# Design review: a nanobody against ribonuclease VapC

The target is ribonuclease VapC from Alphaproteobacteria, a member of a well-known family of bacterial toxins.

Target sequence, which may be one domain of the protein: MFIDASAFCAVLLGEPERDLLLEQMISASHAYTSAIAVWETVRALSREADREIQQASMMVETLVDAIDAELVAIGMAEQRLAVEAFERFGKGRHPAALNMGDCFAYACARRLNVPLLFKGNDFSRTDIGVVG

Starting nanobody (VHH), 122 residues: QVQLQESGGGLVQAGGSLRLSCAASGNTSFIVKMGWYRQAPGKERELVAGITRRGRTNYADSVKGRFTISRDNAKNTVYLQMNSLKPEDTAVYYCAVETYTVKDGGSIDIYWGQGTQVTVSS

A model of the two together, with the target as the first chain:
């Protein structure tokens, strides 16, 4: 699976889906994420939970390490897929309203040919495979 | 709470083989890593081998190529296959499991087995 920032946020902010999402992350045969998803999660924690940036960064790194997630590189192949994702599903262009981070999560999941783990409605309105 | 049940220790001749197993029970959903440590008399407890749920392994230099760690996720059981045993492998071997909790921004808790004696005779 590829893990989007929205799933990390649900776990780390203690949302109702926390235990289910965490169990799915831990039980995955392969867990992937990206530097962009990590960065978005750090920013969301600092904003939503009034955490200092370094504390938020440590929280995300601890979770990523605990689930043995692999950080995948983002290069030209991922960039091209992310631009395609924005054209098809982007904010202001489609009801899925994917932002930049969503488009890169989409691109990485497609390139790896794995389902996406997320919270919310954005990705469910795309053609991406979902964990479930 | 996680409960650990170890088995497979004993006496073996140098050059021989032994297989340890450790089954975890209780609240096992958040176990993220399992492993084996050992402690010889008068020495500090040291990591022997660890394995993540995904199957990434790490080994102490002294056992690389001789010991193999594996796990059965369905049974929450970790195994240590010990080949080409040497007298210096004589120690109490401890199963360990690490769990992740979200409390206070996330932390790792470690649970220990009771230990099993491995003795390698010359």

The site is mostly helical, with a hydrophobic patch formed by target Leu22, Ile26, Leu63 and Ala66. Around it lie charged Arg18, Asp19 and Glu23, the stretch from Ser27 to His30, and a loop carrying Asp68. Numbering is sequential along each chain and follows no antibody scheme.

All structures and outcomes here are computed, and none comes from an experiment. Each trial is compared with its parent, the best design up to that point.

## Trial 1: Arg54Trp and Gly105Ile

Arg54Trp in CDR2 and Gly105Ile in CDR3 together are expected to hurt considerably. Binder Arg54 forms a salt bridge with target Asp68 and a hydrogen bond to its backbone, whereas tryptophan only lies against target Ala28 and Ser29. Binder Thr52 also loses its hydrogen bond to Asp68, while the new Ile105 reaches target Gln55 and Met59. The effects of the two edits cannot be separated, and neither is kept.

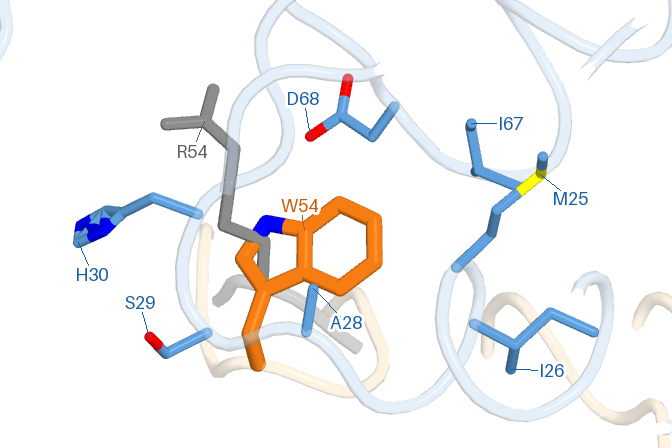
Arg54Trp, with the old side chain in gray, the new one in orange and target residues, including Ala28, Ser29 and Asp68, in blue. Each close-up shows one of several predicted models, with close polar atoms joined by dashes; a bond that most other predictions lack is treated as absent in the text.

## Trial 2: Arg54Gly

With Arg54Gly, computed binding goes up. Glycine gives up the salt bridge and only grazes target Ile26 through Ser29, but the pose shifts. Binder Lys33 now meets target Asp68 and hydrogen-bonds to the backbone of Asp65, and binder Arg53 pairs with target Glu23, although binder Phe30 loses packing. Removing the side chain may let the loop settle more comfortably. This design becomes the parent.

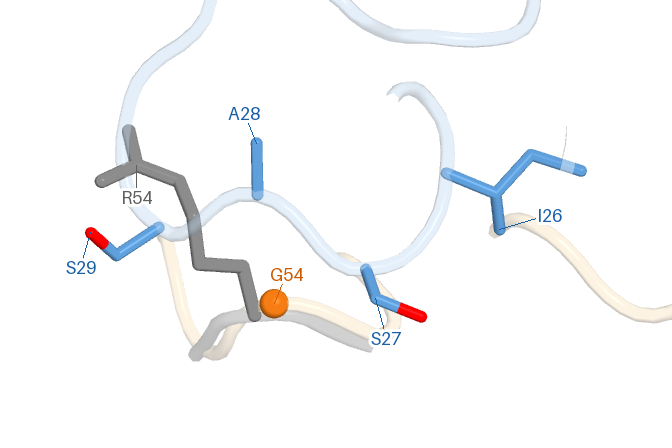
Arg54Gly beside target Ile26 through Ser29, with the old binder laid onto the new pose.

## Trial 3: Ile108Phe

Ile108Phe makes the modelled interaction much weaker. This CDR3 isoleucine rests on target Thr62, Asp65 and Ala66. Phenylalanine keeps only Ala66, and binder Lys33 loses its hydrogen bond to the target backbone. The large ring probably fits this helix surface poorly, and Ile108 stays.

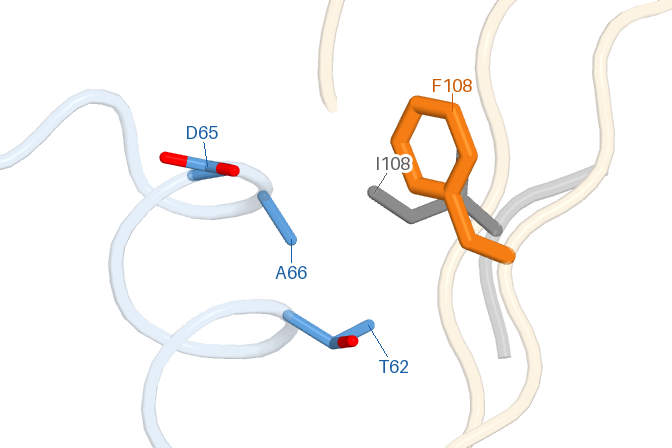
Ile108Phe with target Thr62, Asp65 and Ala66.

## Trial 4: Val102Phe

Val102Phe is expected to enhance affinity. Valine at this CDR3 position touches target Val11 and Arg18, while phenylalanine lies against Arg18 and Leu22. Binder Phe30 also gains packing with target Asp19, Leu22 and Ile26. Better coverage of the hydrophobic patch plausibly outweighs the contacts lost between binder Lys33 and target Asp65 and Asp68, and between binder Tyr100 and target Thr62. The edit is carried forward.

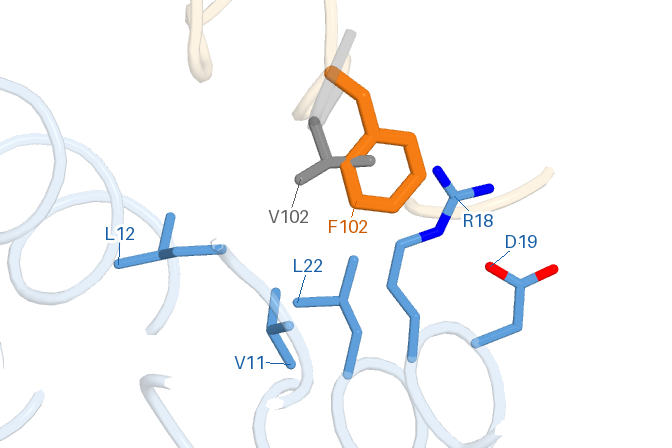
Val102Phe among target residues including Val11, Arg18 and Leu22.

## Trial 5: Ile108Ser

Ile108Ser comes out behind in the prediction. Serine hardly reaches target Thr62 and Ala66, which isoleucine covers, and binder Phe30 loses target Ile26. Binder Lys33 regains its bond to the backbone of target Asp65, but that apparently cannot replace the nonpolar packing. The parent stands.

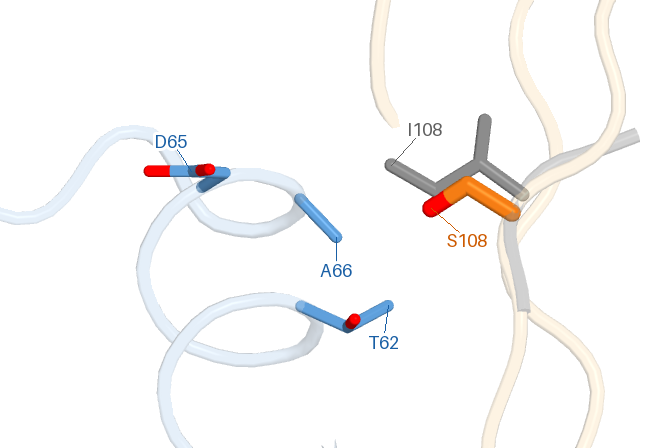
Ile108Ser next to target Thr62, Asp65 and Ala66.

## Trial 6: Tyr100His

Computed binding drops sharply with Tyr100His. The CDR3 tyrosine sits on target Leu22, Leu63 and Ala66, and with histidine the binder cannot be placed reliably. A smaller, more polar ring is likely a poor match for this hydrophobic surface. Tyr100 is retained.

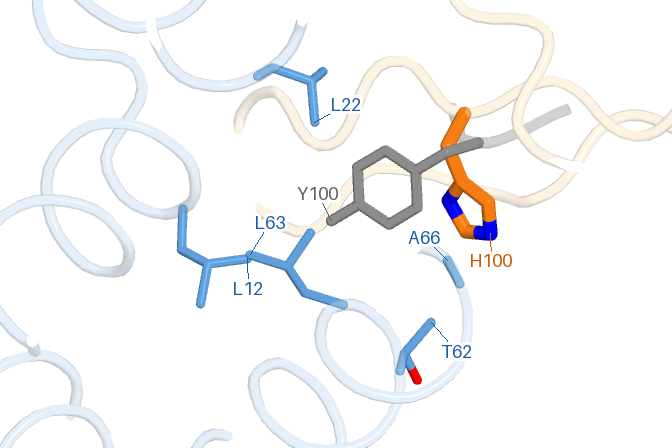
Tyr100His with target residues including Leu22, Leu63 and Ala66.

## Trial 7: Gly54Ile

Gly54Ile is expected to reduce affinity greatly. Isoleucine rests on target Ser29, which glycine only brushes, but the salt bridge from binder Arg53 to target Glu23 disappears. Binder Arg56 and Ile108 also lose target His30 and Thr62, respectively. A branched side chain may keep CDR2 from seating well, and glycine stays.

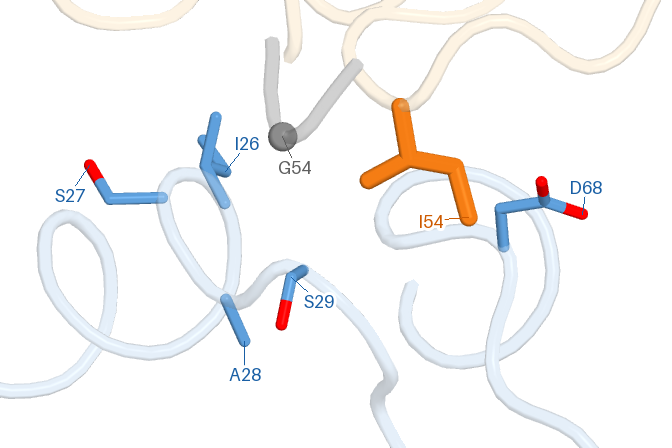
Gly54Ile beside target Ile26 through Ser29 and Asp68.

## Trial 8: Phe30Leu and Ile108Phe

Combining Phe30Leu in CDR1 with Ile108Phe puts the design far behind in the prediction. In the parent, binder Phe30 covers target Asp19, Leu22 and Ile26, and binder Ile108 covers target Thr62 and Ala66. The variant gives no dependable structure to compare. Ile108Phe is already unfavorable alone in trial 3, so this result says little about Leu30. Both edits are dropped.

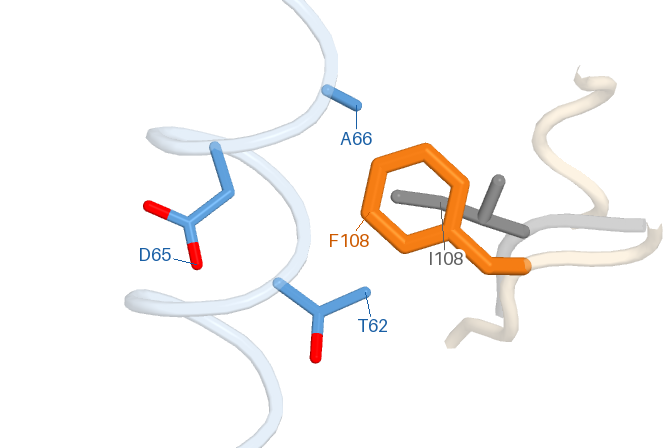
The Ile108Phe edit of this pair, with target Thr62, Asp65 and Ala66.

## Trial 9: Val32Trp and Ile108Phe

With Val32Trp and Ile108Phe, the modelled interaction gets far weaker. Binder Val32, in CDR1, sits against target Ile26 and Ala66, and binder Ile108 also touches Ala66. The variant's placement is uncertain. Two large rings might crowd this spot, but the tryptophan's own effect is not isolated. The parent is unchanged.

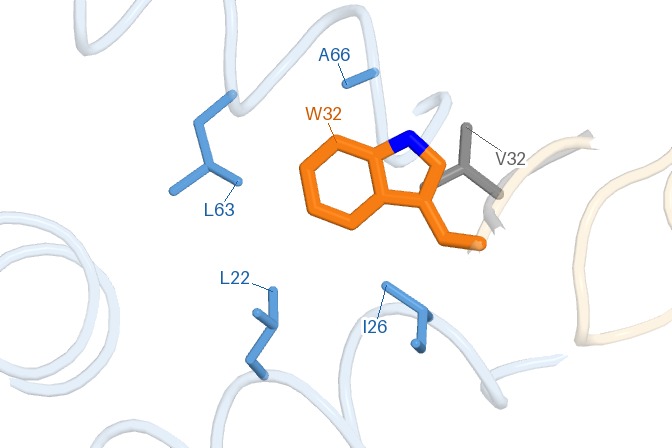
Val32Trp with target Leu22, Ile26, Leu63 and Ala66.

## Trial 10: Arg53His

Arg53His leaves computed binding about the same. Histidine at this CDR2 position loses the salt bridge to target Glu23, keeps contact with Ile26 and adds Ser27. This suggests that the salt bridge is dispensable, perhaps because the packing compensates. The parent keeps Arg53.

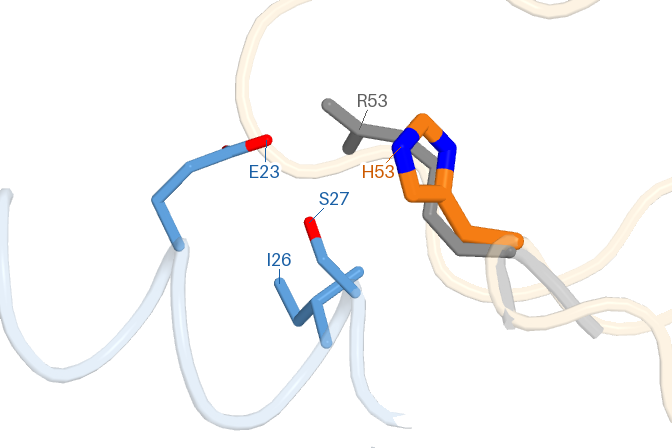
Arg53His near target Glu23, Ile26 and Ser27.

## Trial 11: Gly106Ile

Gly106Ile is expected to hurt badly. This CDR3 glycine only skims target Thr62, and the isoleucine variant has no trustworthy pose, so contacts do not explain the loss. The loop may need glycine's small size or backbone freedom. The edit is discarded.

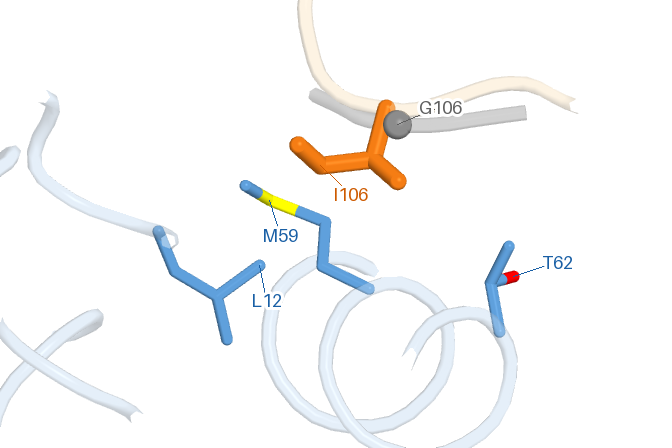
Gly106Ile with target Leu12, Met59 and Thr62.

## Trial 12: Ile108His

Ile108His comes out roughly level in the prediction. Histidine keeps target Ala66 and loses Thr62, which binder Tyr100 picks up, while binder Gly54 gains a backbone-to-backbone hydrogen bond with target Ile26. These gains may offset the loss, though it is unclear why this ring is tolerated so much better than phenylalanine. Ile108 remains in the parent.

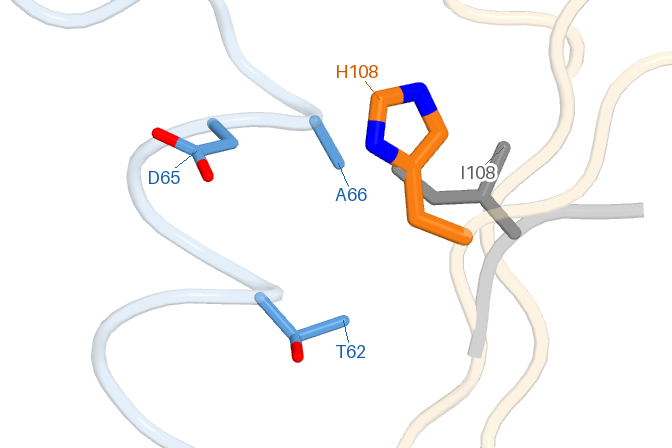
Ile108His alongside target Thr62, Asp65 and Ala66.

## Trial 13: Thr52Arg and Arg53Met

The modelled interaction gets stronger with Thr52Arg and Arg53Met, both in CDR2. Where threonine simply touches target Asp68, Arg52 adds a salt bridge to it and a hydrogen bond to the backbone of target Ala66. Binder Met53 gives up the salt bridge with target Glu23 but stays on Ile26, a natural partner for a nonpolar chain. The new polar contacts are a plausible source of the gain, but neither edit is tested alone. Both are carried forward.

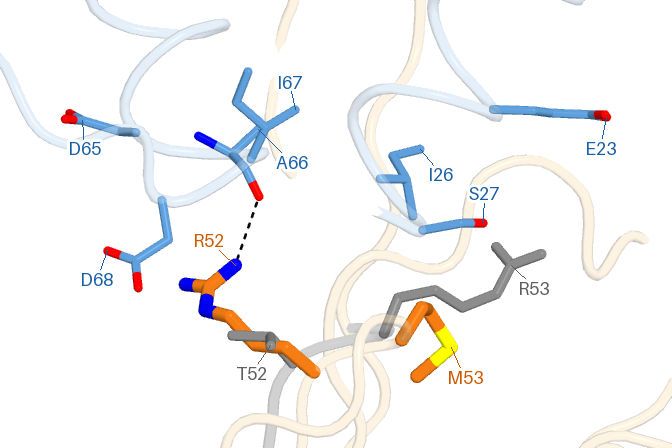
Thr52Arg and Arg53Met with target residues including Glu23, Ile26, Ala66 and Asp68.

## Trial 14: Gly54Arg

Gly54Arg, which restores the starting residue, is expected to reduce affinity. Unlike glycine, arginine is in close contact here, hydrogen-bonding to the target backbone at Met25, Ile26, Ala28, Ile67 and Asp68. Binder Arg52 also gains a salt bridge with target Asp65, while binder Arg56 and Ile108 lose target His30 and Ala66, respectively. The contacts alone do not explain the outcome, and burying a large charged group may cost more than its bonds return. Gly54 stays.

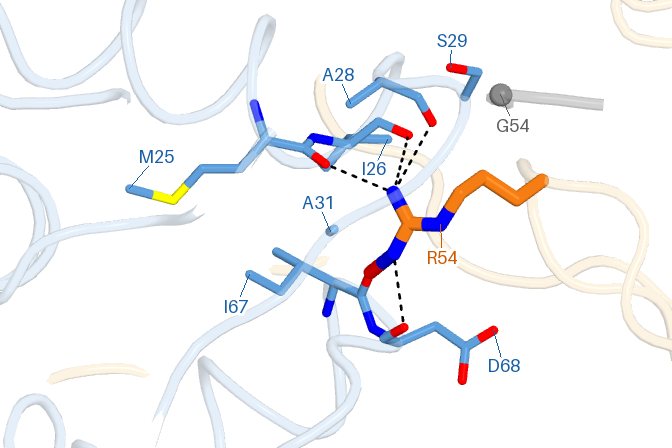
Gly54Arg among target residues including Met25, Ile26, Ala28, Ile67 and Asp68.

## Trial 15: Phe30Leu

Computed binding goes down with Phe30Leu alone. In this parent the ring spans target Asp19, Leu22, Glu23 and Ile26, while leucine reaches only Leu22. Hydrophobicity without the ring's breadth appears insufficient along this helix face, and Phe30 is kept.

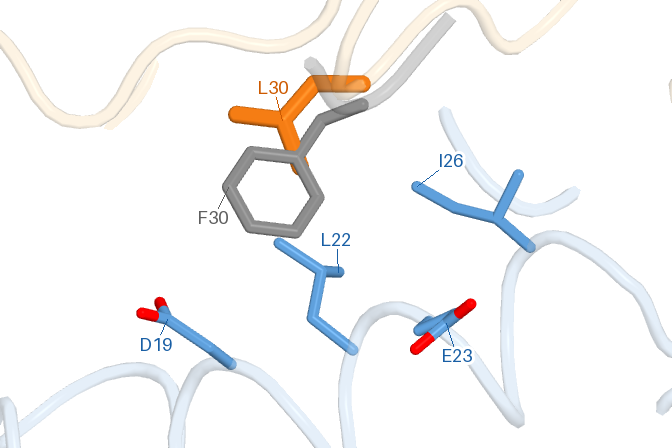
Phe30Leu with target Asp19, Leu22, Glu23 and Ile26.

## The final design

The best design comes from trial 13 and carries Thr52Arg, Arg53Met, Arg54Gly and Val102Phe. It comes out far ahead of the starting nanobody in the prediction, and its interface is modelled with confidence.

Final sequence: QVQLQESGGGLVQAGGSLRLSCAASGNTSFIVKMGWYRQAPGKERELVAGIRMGGRTNYADSVKGRFTISRDNAKNTVYLQMNSLKPEDTAVYYCAVETYTFKDGGSIDIYWGQGTQVTVSS

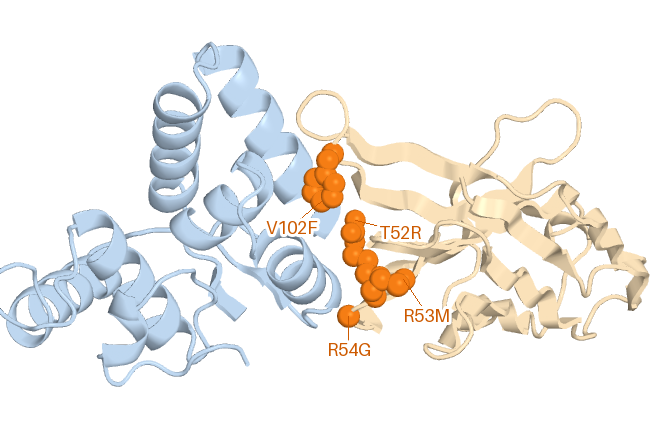
The whole final complex, with the target in pale blue, the binder in pale orange and side chains that differ from the start as orange spheres.

## What this target wants from a binder

The predictions favor broad aromatic side chains around target Leu22, supplied by binder Phe30, Tyr100 and Phe102, with Val32 alongside on target Ile26 and Ala66. At the polar edge, the favored design pairs binder Arg52 and Arg56 with target Asp68, although Arg56 is never varied. Binder position 53 appears permissive, since arginine, histidine and methionine all keep contact with target Ile26. At binder position 108, isoleucine and histidine fare about equally.

The predictions also favor glycine at binder positions 54 and 106, where every larger replacement tried does worse, even one that adds hydrogen bonds. They argue against leucine at position 30, histidine at 100, and phenylalanine or serine at 108.